Interviewer: How does a small helical protein grip a site that mixes greasy side chains, charges and exposed backbone? That is the problem posed by this bacterial pyridoxamine 5'-phosphate oxidase N-terminal domain-containing protein.

The target: MDENIGQKIRALVREQFTCVLATASENRPHCSLMAYATNSSCDEIYLMTLTESRKYKNMCENPAVSLLIDTRRDRLKSDYAGTMALTVSGRFDKIIDDAEKERIRKELSRKHPGLKDFFLNPKLEPVKIIIESYLLLEGPVRAHYKTISEL

The starting 66-residue minibinder: MSKPSDEQVELLREFIESGIKDGLSKEEVYFVLQMIIDGDASDRVIEEVLEEFYDELLEEVKRRKR

Structure prediction before any mutation:
Amino acid sequence: MDENIGQKIRALVREQFTCVLATASENRPHCSLMAYATNSSCDEIYLMTLTESRKYKNMCENPAVSLLIDTRRDRLKSDYAGTMALTVSGRFDKIIDDAEKERIRKELSRKHPGLKDFFLNPKLEPVKIIIESYLLLEGPVRAHYKTISEL
Amino acid sequence: MSKPSDEQVELLREFIESGIKDGLSKEEVYFVLQMIIDGDASDRVIEEVLEEFYDELLEEVKRRKR
């Protein structure tokens, strides 16, 4: 049933700590490794970056983003049957409300207590990604596509 | 290559100090800085500032705790 796939997707998003963020401007893609957090419904992804970064400039010019979250670091051997990879399609949504920025900063600090002082620097800009869909790959052959409304 | 501005050095020193307070090693601070800075020359600037100031900032953080 779709409920088992949705539970796997939410568990993966909640349990992993880093992702690869893909942004683009003028048909030029950029990938970067990011620490992230999510909200309770797993329909938003939160990041922190400097506004001078390439990824932030790309998102301001083109809000379409993709993220990859996977379990490759959880494995001690090359067992591809147990590996999960999650492709997230989403949209950068610039935060205007200072209270929302502070909530996101707190969510990231809670998820990453080893970066608490790092994330408190006020020069870091909180970033919100609105999730549109997930594509879950379980091992080498099983793929499951879910829009956020189906999750 | 161009030297980092005083503003860039100050910014990086602040983040390096924050990482030290979080208990991060030099290599871990380098890694985390890459997540928030990603410009063409940022790797070299990060590496130079980290090599120049990490030990100084580490001693400063230790002194303030004792």

Designer: It has to cover the greasy parts while finding partners for the polar groups it buries. All structures and outcomes here are computed, with no measured affinity behind them.

Interviewer: Mutations are always in the binder, and the residues they touch are the target's. We begin with S18G, F31Y and R66Q. Ser18 rests on Asp117, Phe31 on target Leu33, and Arg66 has no steady partner.

Designer: The predicted effect is positive, so this candidate becomes the parent sequence. Gly18 only grazes Asp117 and Phe118, Tyr31 keeps the existing contact, and Gln66 stays free. These contacts don't explain the gain.

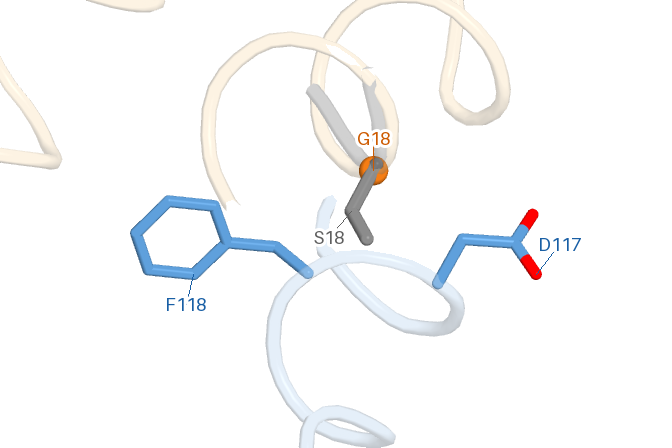
S18G near target Asp117 and Phe118, with the old side chain gray, the new orange and target residues blue. Only one of the repeated predictions is pictured each time, with dashes for its possible hydrogen bonds; the text follows the consensus of the predictions, so the two can differ.

Interviewer: What about K3D, P4A, D22N and Y31L? Lys3 and Pro4 are free, and Tyr31 touches target Leu33. Asp22, in the first helix, hydrogen-bonds to the backbone of Lys116, Asp117 and Phe118.

Designer: Strongly negative: the prediction cannot place the binder reliably. A carboxylate suits backbone NH groups at a helix's start, and neutral asparagine may serve less well, though the other mutations could contribute.

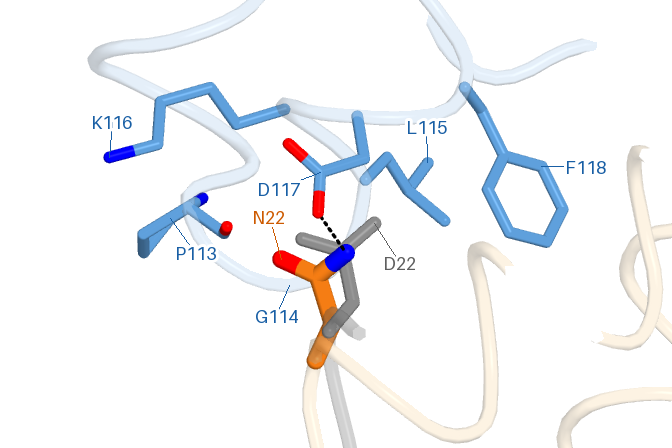
D22N beside target residues Pro113 through Phe118.

Interviewer: And Y31F, L33F and D38R? Tyr31 touches target Leu33, while binder Leu33 lies against Phe118. Asp38 hydrogen-bonds to His30 and nearby backbone, and forms a salt bridge with Lys55.

Designer: The predicted effect is sharply negative, with no dependable complex. Arginine would bring positive charge toward Arg54 and Lys55, a plausible cause.

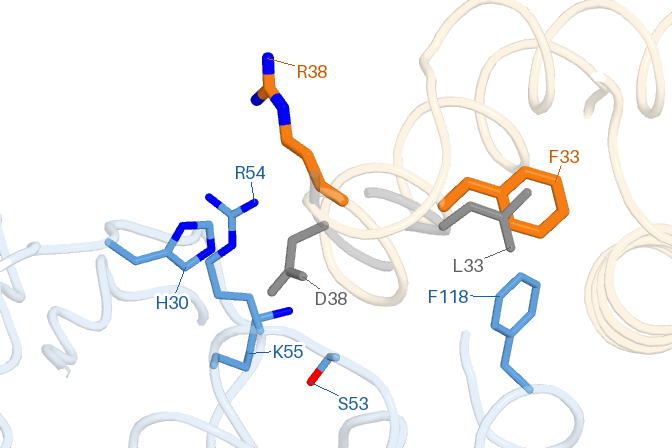
D38R and L33F with target His30, Arg54, Lys55 and Phe118.

Interviewer: Take E14Q, F15L, V32A and I36V. Glu14 bonds to Asn121 and Lys123. Phe15, Val32 and Ile36 surround Phe118, with Leu50, Leu115 and Leu124 among their other partners.

Designer: Together they have a positive predicted effect, and all carry forward. Gln14 loses the salt bridge, but the smaller hydrophobic residues all still reach Phe118, and Val36 makes backbone hydrogen bonds with Thr49 and Leu50. Less bulk may let the helices seat better.

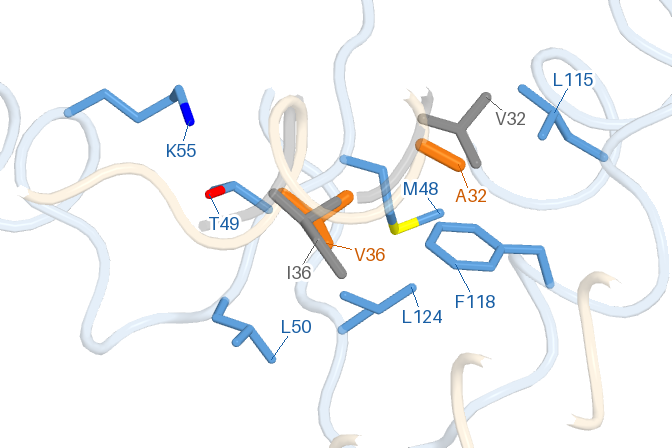
I36V and V32A among target Thr49, Leu50, Leu115, Phe118 and Leu124.

Interviewer: Next come L11I, G19A, L33F and I37T. Leu11 touches Leu50 and Lys123, Gly19 brushes Phe118, binder Leu33 leans on it, and Ile37 covers Leu50.

Designer: The prediction is heavily negative. Ile11 keeps its partners, Ala19 and Phe33 press on Phe118, and Thr37 leaves Leu50 while its backbone bonds to Lys55. Crowding at Phe118 or uncovering Leu50 could be responsible.

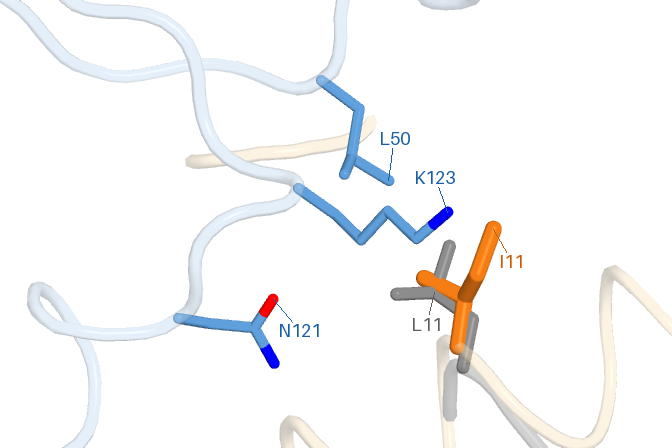
L11I near target Leu50, Asn121 and Lys123.

Interviewer: How about Q14E, G18S, Y31F and I37F? Gln14 skims Asn121, Gly18 skims Asp117 and Phe118, Tyr31 now lacks a steady partner, and Ile37 meets Leu50.

Designer: The predicted effect is neutral, so the parent sequence stays. Glu14 regains the Lys123 salt bridge, Ser18 hydrogen-bonds to Asn121, and Phe37 covers Leu50. Extra polar bonds need not pay, perhaps because water already satisfies those groups.

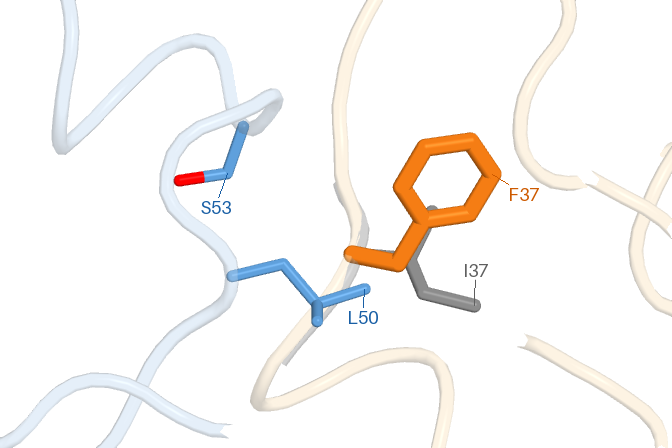
I37F beside target Leu50 and Ser53.

Interviewer: Consider L11T and I37Y. Both old residues touch Leu50, and Leu11 also meets Lys123.

Designer: This pair comes out positive in the prediction and is kept. Thr11 and Tyr37 retain those contacts, binder Glu7 gains a salt bridge with Lys123, and Asp38 adds a backbone-to-backbone bond with Arg54. Partly polar side chains may suit this rim, though neither mutation can be credited alone.

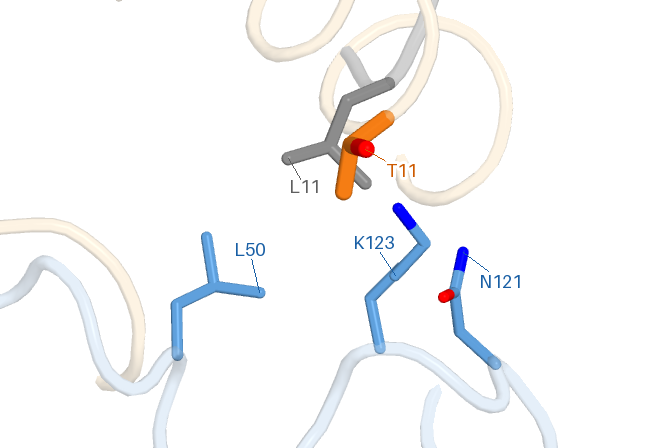
L11T with target Leu50, Asn121 and Lys123.

Interviewer: Then E7F, K21E and M35R? Glu7 pairs with Lys123, Lys21 rests on Asp117, and Met35 lies along target Leu33, Met34 and Ala35.

Designer: A large negative effect is predicted, and the binding position becomes uncertain. Each is suspect: Phe7 cannot form the salt bridge, Glu21 would face a like charge, and Arg35 would put charge on a greasy strand.

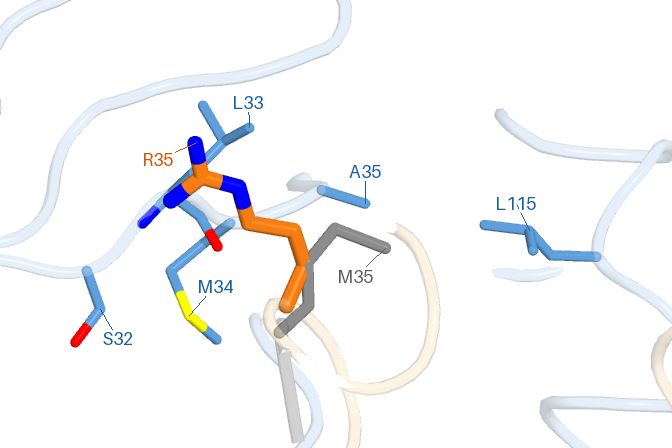
M35R overlaid on the parent sequence's pose, near target Leu33, Met34, Ala35 and Leu115.

Interviewer: What of A32L, Q34F and D38E? Ala32 touches Phe118, Gln34 grazes Lys55, and Asp38 bonds to His30, Ser32, Arg54 and Lys55.

Designer: The predicted effect is decidedly negative. Leu32 adds Leu115, and Phe34 finds no partner. Glu38 keeps the charge but loses the bonds to His30, Ser32 and Lys55, suggesting that length matters there too.

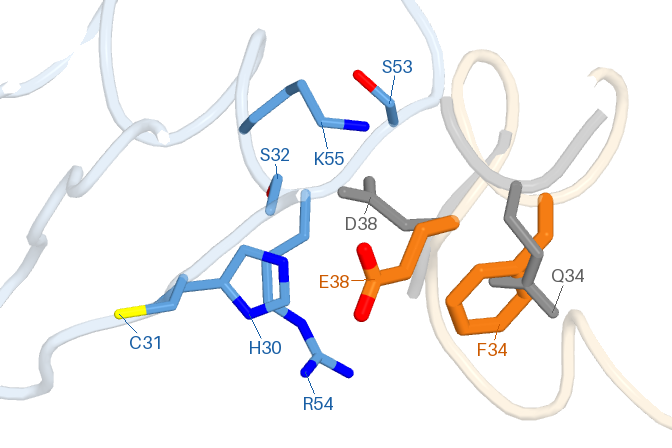
D38E and Q34F near target His30, Ser32, Arg54 and Lys55.

Interviewer: Suppose L15F, G18Q and L24F. Leu15 contacts Leu50, Phe118, Asn121 and Leu124. Gly18 just reaches Asp117 and Phe118, and Leu24 just reaches Gly114 and Leu115.

Designer: No trustworthy complex emerges, a very negative prediction. Phenylalanine fitted at 15 in the starting design, so the combined bulk seems likelier to blame than that ring alone.

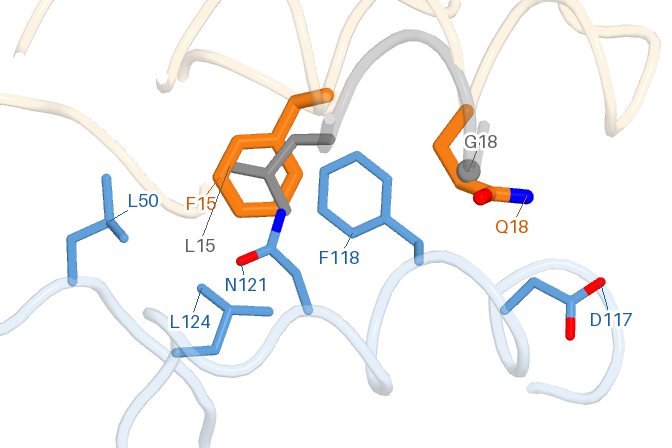
L15F and G18Q facing target Leu50, Asp117, Phe118, Asn121 and Leu124.

Interviewer: And D22Q with A32L? Asp22 holds the backbone from Lys116 to Phe118, and Ala32 meets the Phe118 side chain.

Designer: Their predicted effect is strongly negative. Gln22 bonds to Leu115, Lys116 and Asp117 but misses the Phe118 backbone, while Leu32 reaches Leu115. Either the shifted bonding or the added bulk could be costly.

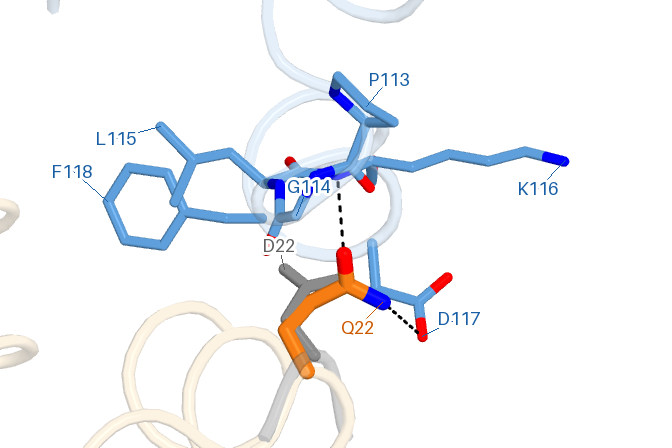
D22Q along target residues Pro113 through Phe118.

Interviewer: Now L24F, A32P and Y37A. Leu24 brushes Gly114 and Leu115, Ala32 touches Phe118, and Tyr37 covers Leu50.

Designer: Here the prediction is negative. Phe24 and Pro32 both pick up Leu115, but Ala37 hardly reaches Leu50, and Asp38 loses its bond to the Lys55 backbone. Proline may also strain the second helix.

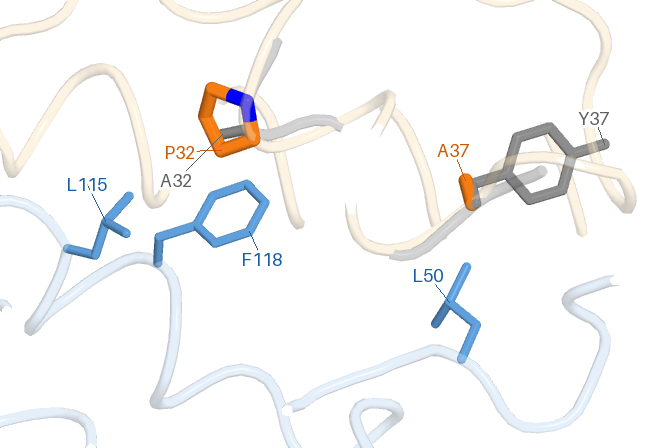
A32P and Y37A with target Leu50, Leu115 and Phe118.

Interviewer: What happens with L15I, V36L and D38Y? Leu15 and Val36 share Phe118 and Leu124, while Asp38 ties into His30, Ser32, Arg54 and Lys55.

Designer: The predicted effect is severely negative, leaving the pose unresolved. Tyrosine probably cannot replace aspartate's compact, charged network, and the reshaped hydrophobic pair may also fit poorly.

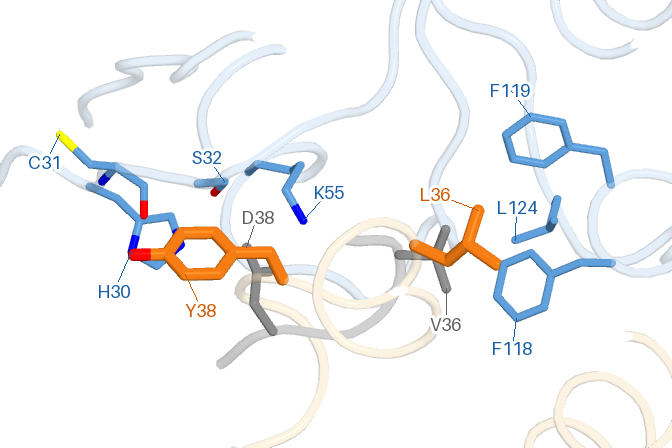
D38Y and V36L overlaid on the parent sequence's pose, near target His30, Lys55, Phe118 and Leu124.

Interviewer: How do A32K and Y37P fare? Ala32 sits against Phe118, and Tyr37 against Leu50.

Designer: Again the prediction is very negative, without a credible pose. Lysine would push charge into a hydrophobic patch, and proline could distort the backbone just past the second helix.

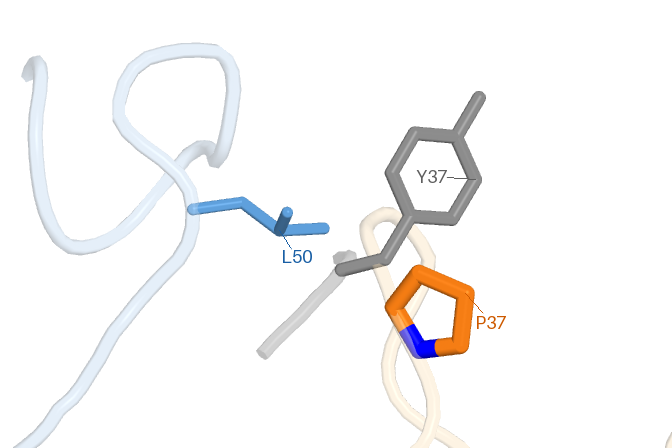
Y37P next to target Leu50.

Interviewer: And E7M with V36M? Glu7 pairs with Lys123, and Val36 nestles against Thr49, Phe118 and Leu124.

Designer: The predicted effect is negative. Met7 gives up the salt bridge, while Met36 keeps the backbone bonds and extends to Met48. That extra reach apparently brings no net benefit.

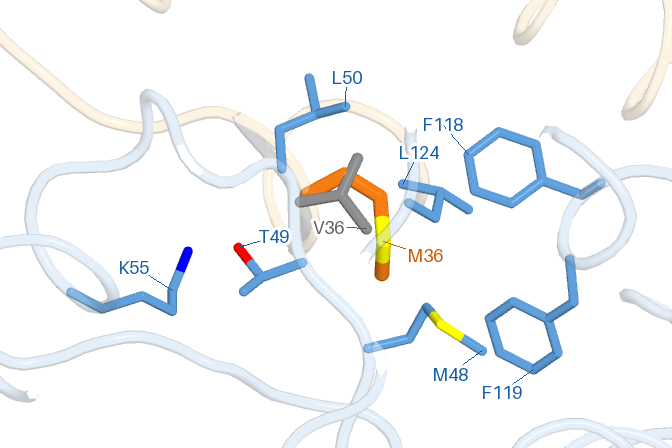
V36M among target Met48, Thr49, Leu50, Phe118 and Leu124.

Interviewer: Take K3D, L12M and D22N. Lys3 and Leu12 have no steady target contact, and Asp22 bonds to the backbone around Asp117.

Designer: A large negative effect is predicted. Asn22 still touches Gly114 and Asp117, but its backbone hydrogen bonds vanish, and neighboring contacts shift. Since Asp3 and Met12 stay off the target, the lost carboxylate is the likeliest cause, though indirect effects remain possible.

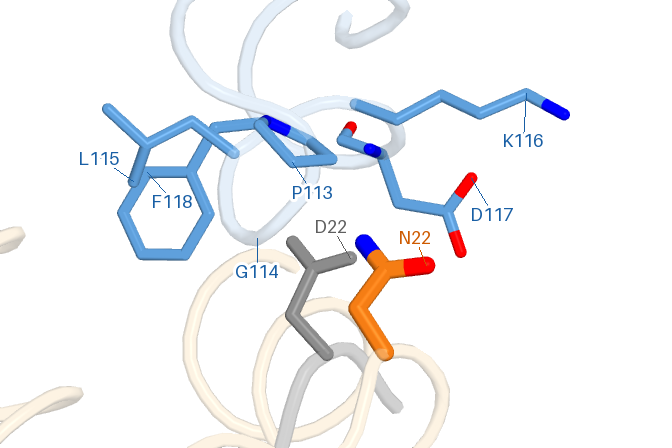
D22N against target residues Pro113 through Phe118.

Interviewer: What about D22Y, L24V, A32V and M35K? Asp22 grips that backbone, Leu24 skims Gly114 and Leu115, Ala32 meets Phe118, and Met35 covers the target's Leu33 strand.

Designer: The prediction turns sharply negative and yields no reliable arrangement. Valine was accommodated at 32 earlier, so I suspect the missing aspartate or the lysine on a greasy surface.

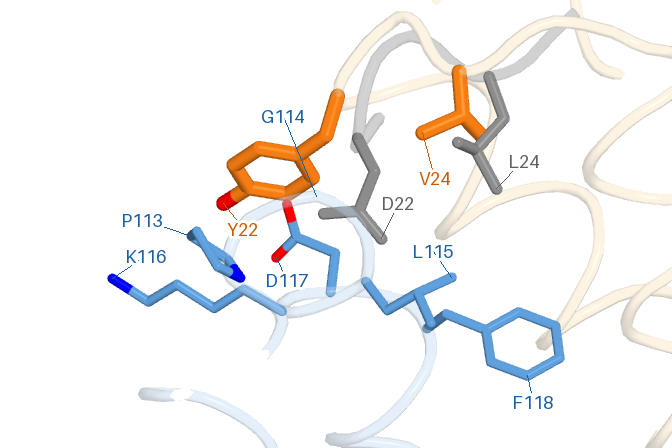
D22Y and L24V overlaid on the parent sequence's pose, beside target Pro113 through Phe118.

Interviewer: And L15D, G19M and D22A? Leu15 sits among Leu50, Phe118 and Leu124, Gly19 grazes Phe118, and Asp22 bonds to its backbone.

Designer: The predicted effect is strongly negative, with no settled pose. Asp15 would bury charge, Met19 could crowd Phe118, and Ala22 has no side chain able to hydrogen-bond.

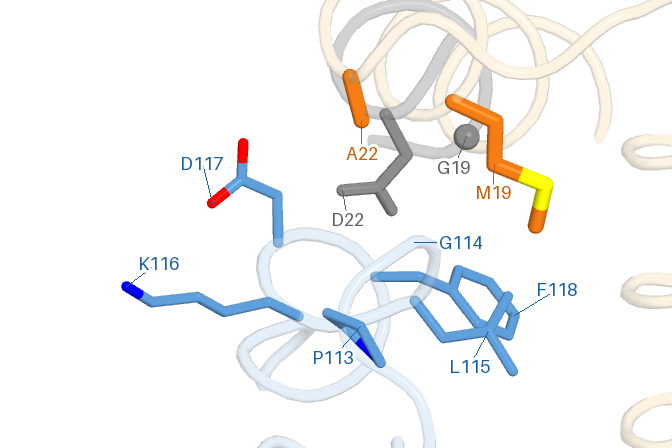
D22A and G19M near target residues Pro113 through Phe118.

Interviewer: Which candidate is best overall?

Designer: The one completed by L11T and I37Y, which also carries S18G, F31Y, R66Q, E14Q, F15L, V32A and I36V. It is predicted to be far better than the start, with a confidently modelled interface that includes a salt bridge from binder Asp40 to Arg54.

Its sequence: MSKPSDEQVETLRQLIEGGIKDGLSKEEVYYALQMVYDGDASDRVIEEVLEEFYDELLEEVKRRKQ

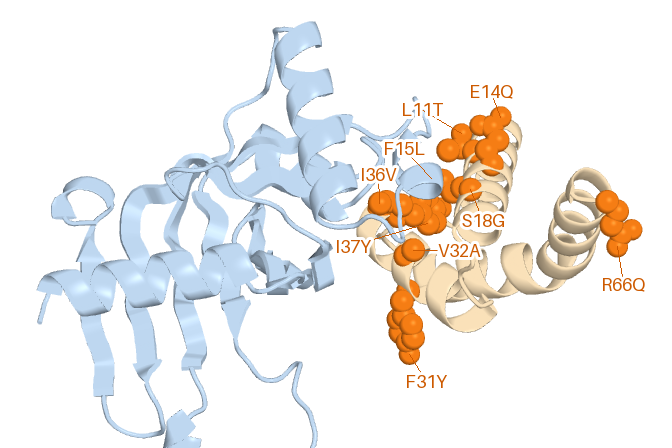
The final complex, with the target pale blue, the binder pale orange and side chains differing from the start as orange spheres.

Interviewer: So what does this target want?

Designer: The predictions favor aspartates at binder positions 22 and 38, one facing the target's Lys116 to Phe118 backbone, the other its His30, Ser32, Arg54 and Lys55. Between them, they favor modest hydrophobic side chains at 15, 32, 33 and 36 around target Phe118, and methionine at 35 along the strand. At the rim, they favor a sizeable side chain such as tyrosine at 37 over Leu50, with Thr11 and Glu7 toward Lys123.

Because mutations came in groups, individual roles remain inferences. Still, the predictions argue against replacing either aspartate, even conservatively, crowding Phe118, putting charge on the greasy patches, or placing proline at 32 or 37.